# Minibinder substitutions against an anti-sigma factor antagonist

The target is the anti-sigma factor antagonist from Phycisphaerae bacterium.

Target sequence: MNLQDYENENGPVKRIEIDGEKATVTLSNDIDMDCSPDVRVALQVLIQRKIPVIHIDLREVPHMDSSGLATLIEALQRIKRYKGKLVLYGLQNRVKSVFEIAKLTDIFEIK

Starting binder, the first baseline: GISKIEEIMEEAMETGEELIKYFPLNSSKKYEVEELFDVRMRALKIIVEDELDEEELEELKKLMKKEIKKFKKEVKKKFKKNN

Folding the sequences together gives this model.
Amino acid sequence: MNLQDYENENGPVKRIEIDGEKATVTLSNDIDMDCSPDVRVALQVLIQRKIPVIHIDLREVPHMDSSGLATLIEALQRIKRYKGKLVLYGLQNRVKSVFEIAKLTDIFEIK
Amino acid sequence: GISKIEEIMEEAMETGEELIKYFPLNSSKKYEVEELFDVRMRALKIIVEDELDEEELEELKKLMKKEIKKFKKEVKKKFKKNN
Repeated sequence: MNLQDYENENGPVKRIEIDGEKATVTLSNDIDMDCSPDVRVALQVLIQRKIPVIHIDLREVPHMDSSGLATLIEALQRIKRYKGKLVLYGLQNRVKSVFEIAKLTDIFEIK
Repeated sequence: GISKIEEIMEEAMETGEELIKYFPLNSSKKYEVEELFDVRMRALKIIVEDELDEEELEELKKLMKKEIKKFKKEVKKKFKKNN
């Protein structure tokens, strides 16, 4: 069974996969001011469906600026309102450093 | 509680100091430093929002707005010195 609901090899939202009560959003490219709106839209769709567990795969994201972080914070806040769970994984060192500088490791579940 | 607001504001000020240290004085990205501080303020609010009532949340928001304005002045001063 193909569990992929969406795929765009070249976009910042590379793949969205929904498997029961879990969705995985695979991101790619730098997540900056130009790309953050696409990420927001993809997450908005999942949040509107109230998906209980949303994983964001960051293994292919080499850089993220404050607009990308703001998008993730907004998503986390909205997910908490319906008691959902947001999990980030695959942070590259450069992205991990930005999370650490902004002290966001306290609020995100990071694997 | 009021002590929780004090804890959060101390954490906010510490974060601001660390952001200024991390970005070199010759950085061209002063906007990014300001926005990262704003992002952290939003995160701190998320951490405590379930522990505060409406009145306490409004007080926290007021204090955060004031601290953000103060931080932006500090950043402008630091980056101007390096130009």

Every structure and effect reported here is a computed prediction, not a measurement.

## 1. T15S, Y22P, Y31F, E32D

In the binder, T15 grazes target I101 and K103, Y22 rests on I101, Y31 brushes M33, and E32 hydrogen-bonds to S66 beside the like-charged D65. The binder with these substitutions is predicted to underperform the baseline. It cannot be placed reliably on the target. Proline may disrupt helix 1, though no substitution is tested alone.

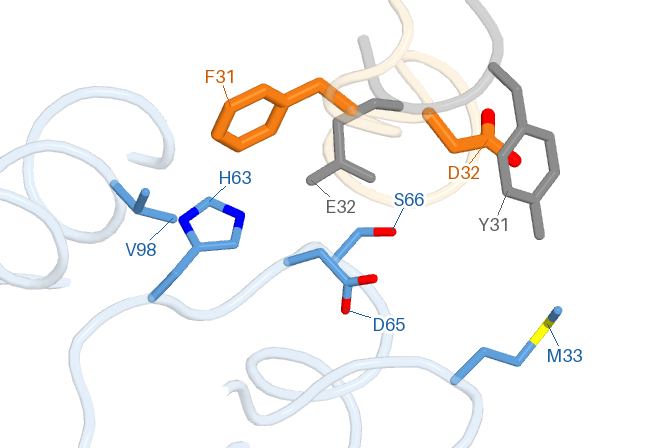
E32D and Y31F, with old side chains gray, new ones orange, and target residues including M33, D65 and S66 blue. In every panel, a dashed line is a polar contact in that particular model; the text follows the consensus of the predictions, so the two can differ.

## 2. I47K

Binder I47, on helix 2, lies against target I107. The variant gives a predicted affinity gain and becomes the baseline. K47 keeps that contact and adds a salt bridge to target D106. Lysine probably suits this spot because its hydrocarbon stem can pack while its charged tip reaches the acid.

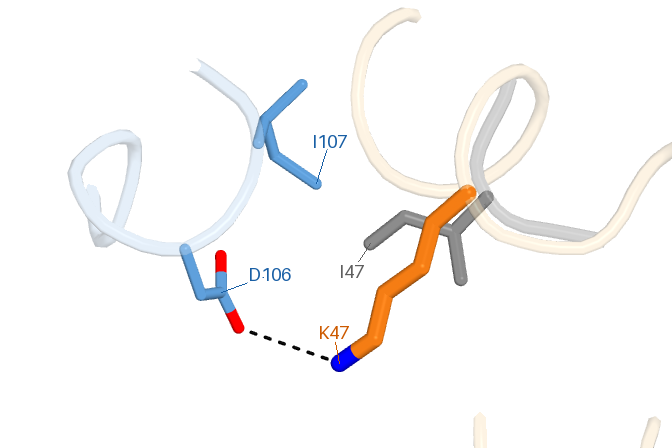
I47K beside target D106 and I107.

## 3. L36M, R40V, M41L, I46V

Along binder helix 2, L36 touches target S66, R40 bonds to the K103 backbone and D106, and I46 meets L76, Q77 and K80. Binder M41 has no lasting partner. This variant is expected to bind more avidly than the baseline, and all four substitutions are kept.

M36 now also reaches target L69 and V98, while V40 trades arginine's polar bonds for packing against A102. V46 retains the isoleucine's contacts, L41 stays uninvolved, and binder V39 gains target S66 and I73. Better coverage of nonpolar surface is a plausible explanation.

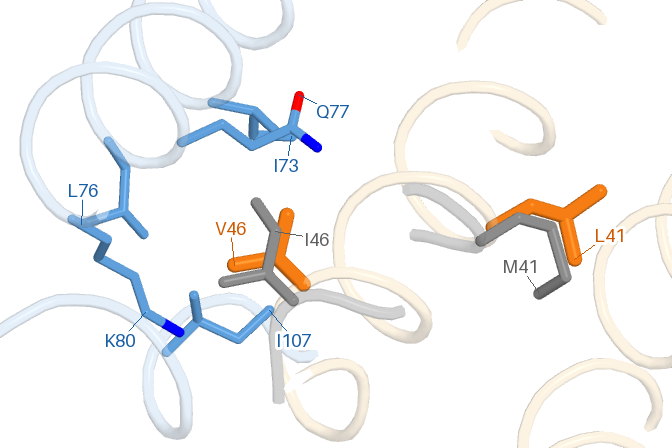
I46V and M41L, with target residues including L76, Q77 and K80.

## 4. K4Y, K66E

Neither binder lysine, on helices 1 and 3, engages the target. With these substitutions, the binder likely ranks alongside the baseline, which stays. The new residues also lie outside the interface, which probably explains the tie.

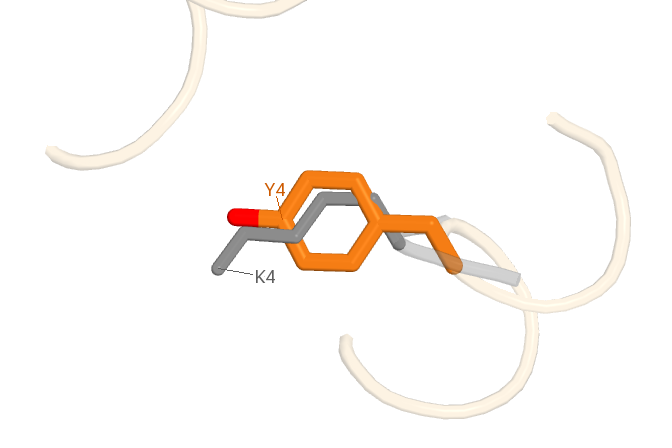
K4Y, with no target residue close enough to draw.

## 5. E32K, L44A, E49F

Binder E32 hydrogen-bonds to target S66, E49 skims Q77 and K80, and L44 has no stable contact. After these substitutions, the modelled binder holds on far more loosely than the baseline does. None of the new residues engages the target, although K32 could in principle pair with target D65. Binder M36 loses target L69 and V98 while helix 1 gains contacts, suggesting an unfavorable shift in position.

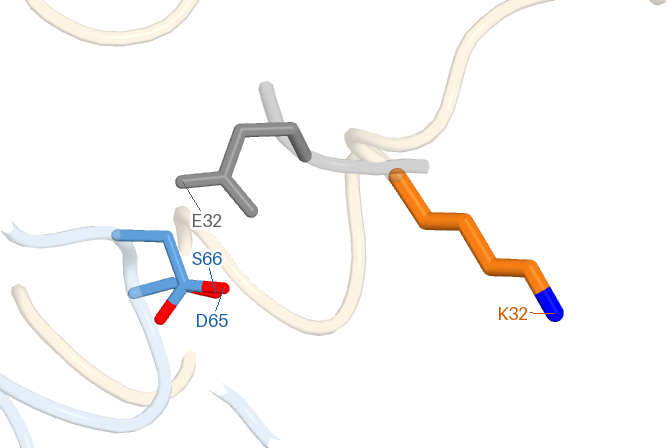
E32K near target D65 and S66.

## 6. M36L

This reverts binder M36, which touches target S66, L69 and V98. The computed outcome is negative for binding, so methionine stays. L36 only grazes S66, and binder V40 loses target A102, despite added contacts from helix 1. This single substitution shows that M36 contributes, probably because its flexible, unbranched chain reaches farther than leucine.

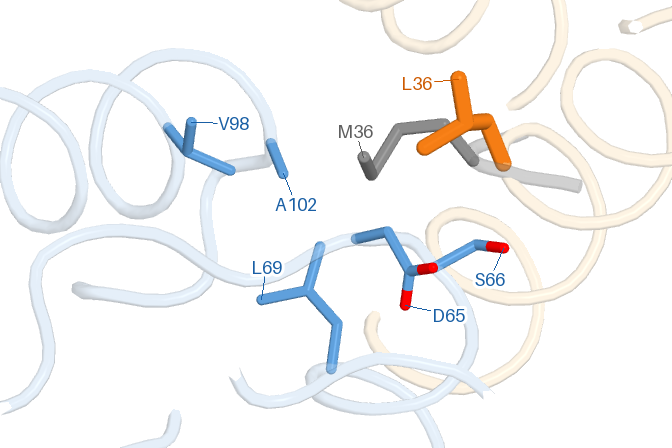
M36L, with target residues including S66, L69 and V98.

## 7. V39I, K61V

Binder V39 sits against target S66, L69, A70, I73 and L104, while K61 lies off the interface on helix 3. The variant is predicted to match the baseline and is not kept. I39 loses I73 and L104, but helix 1 picks up target V98 and A102, perhaps compensating.

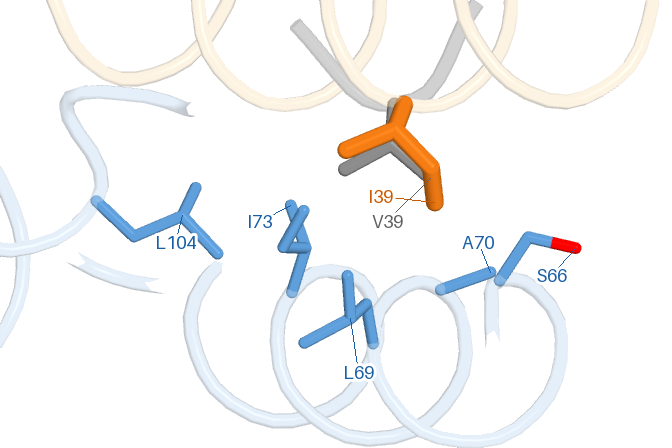
V39I among target S66, L69, A70, I73 and L104.

## 8. E59Q

Binder E59, on helix 3, has no regular target partner. The result is parity in predicted affinity, and the baseline stands. Q59 has no partner either, so this charge seems unimportant.

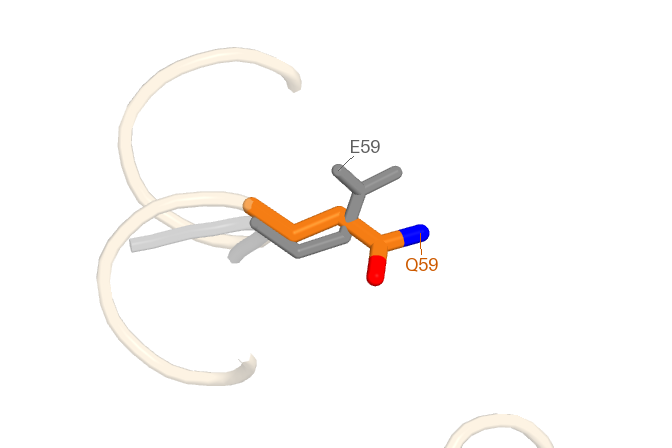
E59Q, with no target residue in drawing range.

## 9. E32N, M36I, A43N, V46Y

Binder E32 bonds to target S66, M36 covers S66, L69 and V98, and V46 meets L76, Q77 and K80. Binder A43 lightly touches target I73, L104 and I107. The variant is expected to bind far less avidly than the baseline. No reliable bound arrangement emerges. Polar asparagine facing nonpolar residues, a bulky tyrosine, or the loss of E32 or M36 could each contribute.

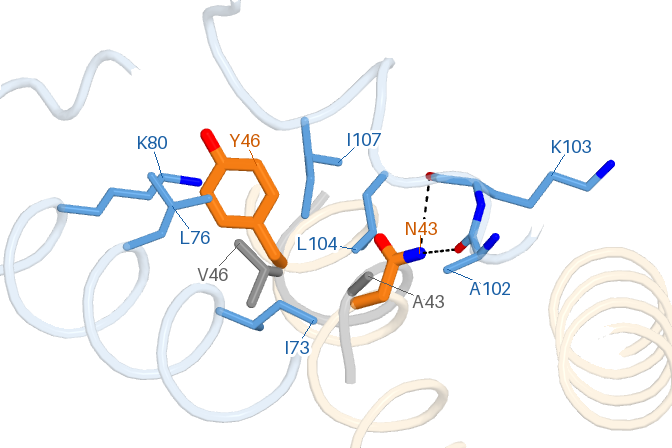
V46Y and A43N, with target residues including I73, L76, L104 and I107.

## 10. E32A, V40I

Binder E32 hydrogen-bonds to the side chain and backbone of target S66, and V40 rests on A102. With this pair, the binder is predicted to rank far below the baseline. A32 loses contact, I40 still meets A102, and binder E35 takes up a hydrogen bond to S66. Either the missing glutamate or crowding by isoleucine could be responsible.

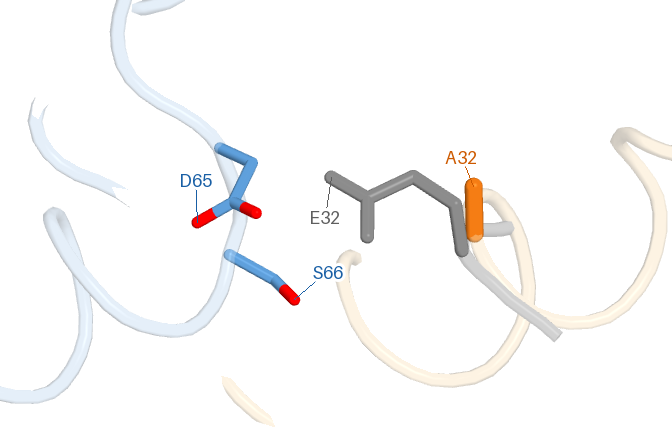
E32A near target D65 and S66.

## 11. E18K, R42F

Binder E18 forms a salt bridge with target K103, while R42 only brushes A70 and I73. After these substitutions, the modelled binder holds on more tightly than the baseline does, and both carry forward.

F42 lies against target I73 and E74, and binder V46 also gains I73. Binder E35 replaces E32 as the hydrogen-bond partner of target S66. K18 puts like charges together at K103, so the aromatic packing is the likelier benefit, though neither substitution is isolated.

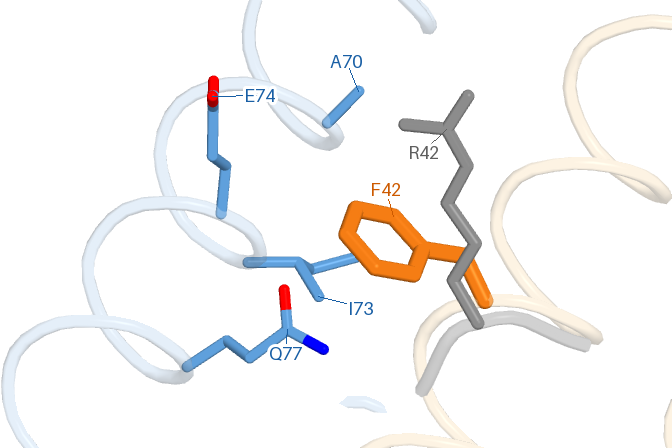
R42F beside target A70, I73, E74 and Q77.

## 12. G1S, P24F, I68A

Binder G1 at the chain's start, P24 on helix 1 and I68 on helix 3 make no sustained target contact. The computed outcome is positive for binding, making this the baseline. The new residues remain off the interface, and a salt bridge from binder D50 to target K80 disappears. The contacts do not explain the gain.

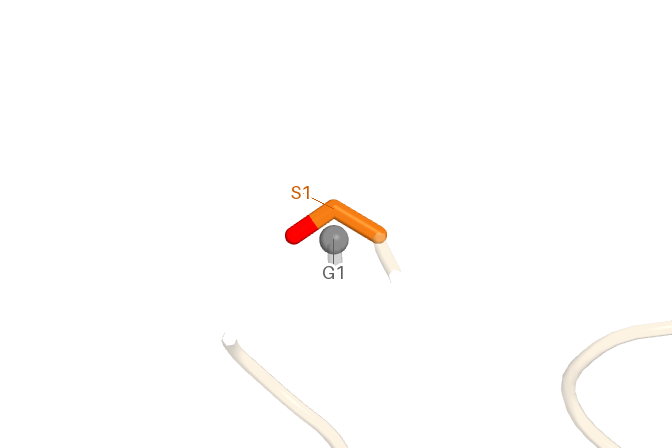
G1S, with no target residue near enough to show.

## 13. T15I, V40R

Binder T15 and V40 both rest on target A102. The variant is predicted to underperform the baseline. I15 adds target K103, while R40 leaves A102, bonds to the K103 backbone and pairs with D106. These polar bonds may not repay the lost packing and the positive charge placed beside K103.

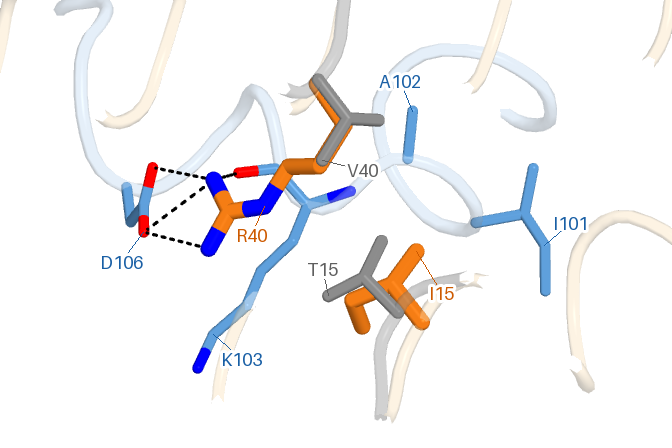
T15I and V40R beside target I101, A102, K103 and D106.

## 14. V39I, F42W, K45F, E49D

Binder V39 touches target S66 and L69, and F42 covers I73 and E74. Binder K45 grazes target Q77, to which E49 hydrogen-bonds. The variant gives a large predicted affinity loss.

I39 and W42 both add target A70, and W42 bonds to Q77. F45 finds no partner, D49 switches to target K80, and binder V46 loses I73. The larger ring may displace helix 2, or aspartate may be too short to hold Q77.

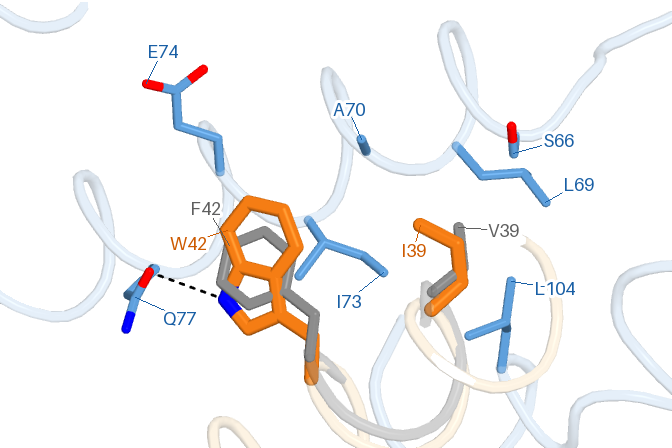
V39I and F42W, with target residues including A70, I73, E74 and Q77.

## 15. D53S

Binder D53 sits in a loop with no consistent target contact. The variant is expected to bind as avidly as the baseline and is not adopted. S53 is equally uninvolved, which probably explains the result.

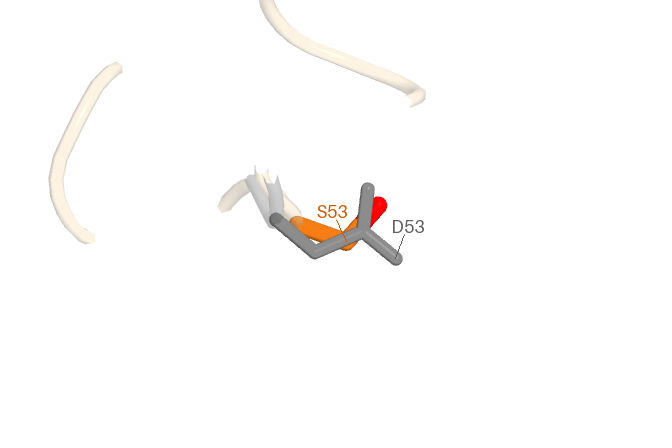
D53S, with no target residue close enough to appear.

## 16. E35D, V39I, F42R

Binder E35 hydrogen-bonds to target S66, V39 meets S66 and L69, and F42 lies on I73 and E74. With these substitutions, the binder is predicted to rank below the baseline. The shorter D35 scarcely reaches S66, R42 contacts target A70 and I73, and binder E49 loses its bond to Q77. I39 touches more residues, but the lost hydrogen bonds and aromatic ring may matter more.

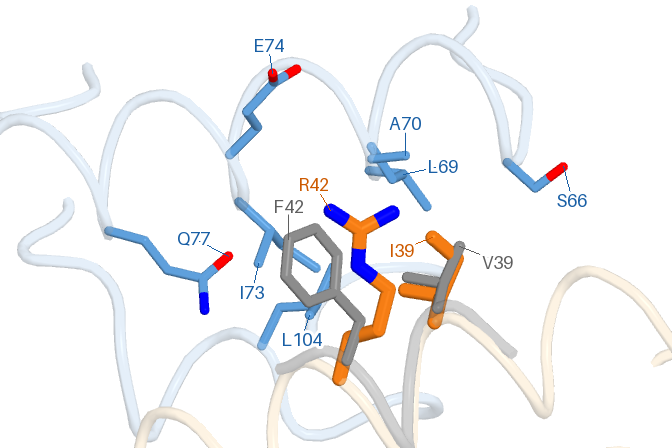
V39I and F42R, with target residues including L69, A70 and I73.

## 17. V40I, V46A, E49D

Binder V40 touches target A102, V46 meets I73, Q77 and K80, and E49 bonds to Q77. After these substitutions, the modelled binder holds on far more loosely than the baseline does, and its placement is uncertain. Shortening two side chains may strip contact around Q77, though V40I could also contribute.

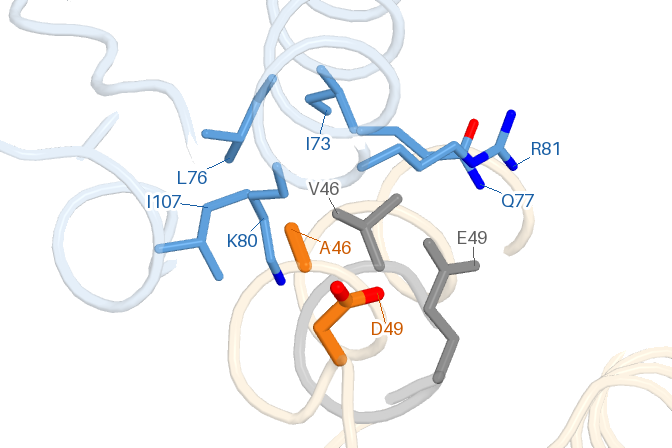
V46A and E49D laid onto the earlier design's pose, near target I73, Q77 and K80.

## What this target wants

The best design is variant 12, predicted to bind far better than the start. It carries G1S, E18K, P24F, L36M, R40V, M41L, R42F, I46V, I47K and I68A.

Final sequence: SISKIEEIMEEAMETGEKLIKYFFLNSSKKYEVEEMFDVVLFALKVKVEDELDEEELEELKKLMKKEAKKFKKEVKKKFKKNN

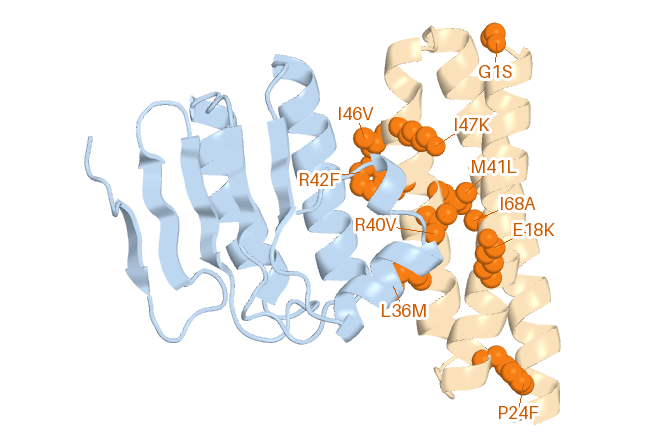
The final complex, with the target pale blue, the binder pale orange, and side chains that differ from the start as orange spheres.

The predictions favor a largely nonpolar face on binder helix 2: flexible M36 against target L69 and V98, compact V39 and V40 against L69 and A102, and aromatic F42 with V46 against I73. Around it, they favor long polar side chains, with binder E35 at target S66, E49 at Q77, and K47 on I107 near D106. On helix 1, T15 and Y22 cover target A102 and I101. Only M36 and K47 are supported by single substitutions.

The predictions disfavor leucine at binder position 36, and combinations that enlarge V40 or replace F42, V46 or E49. Every variant replacing E32 also fares worse, although the final design does without its hydrogen bonds. Added contacts or salt bridges alone are an unreliable guide to predicted binding.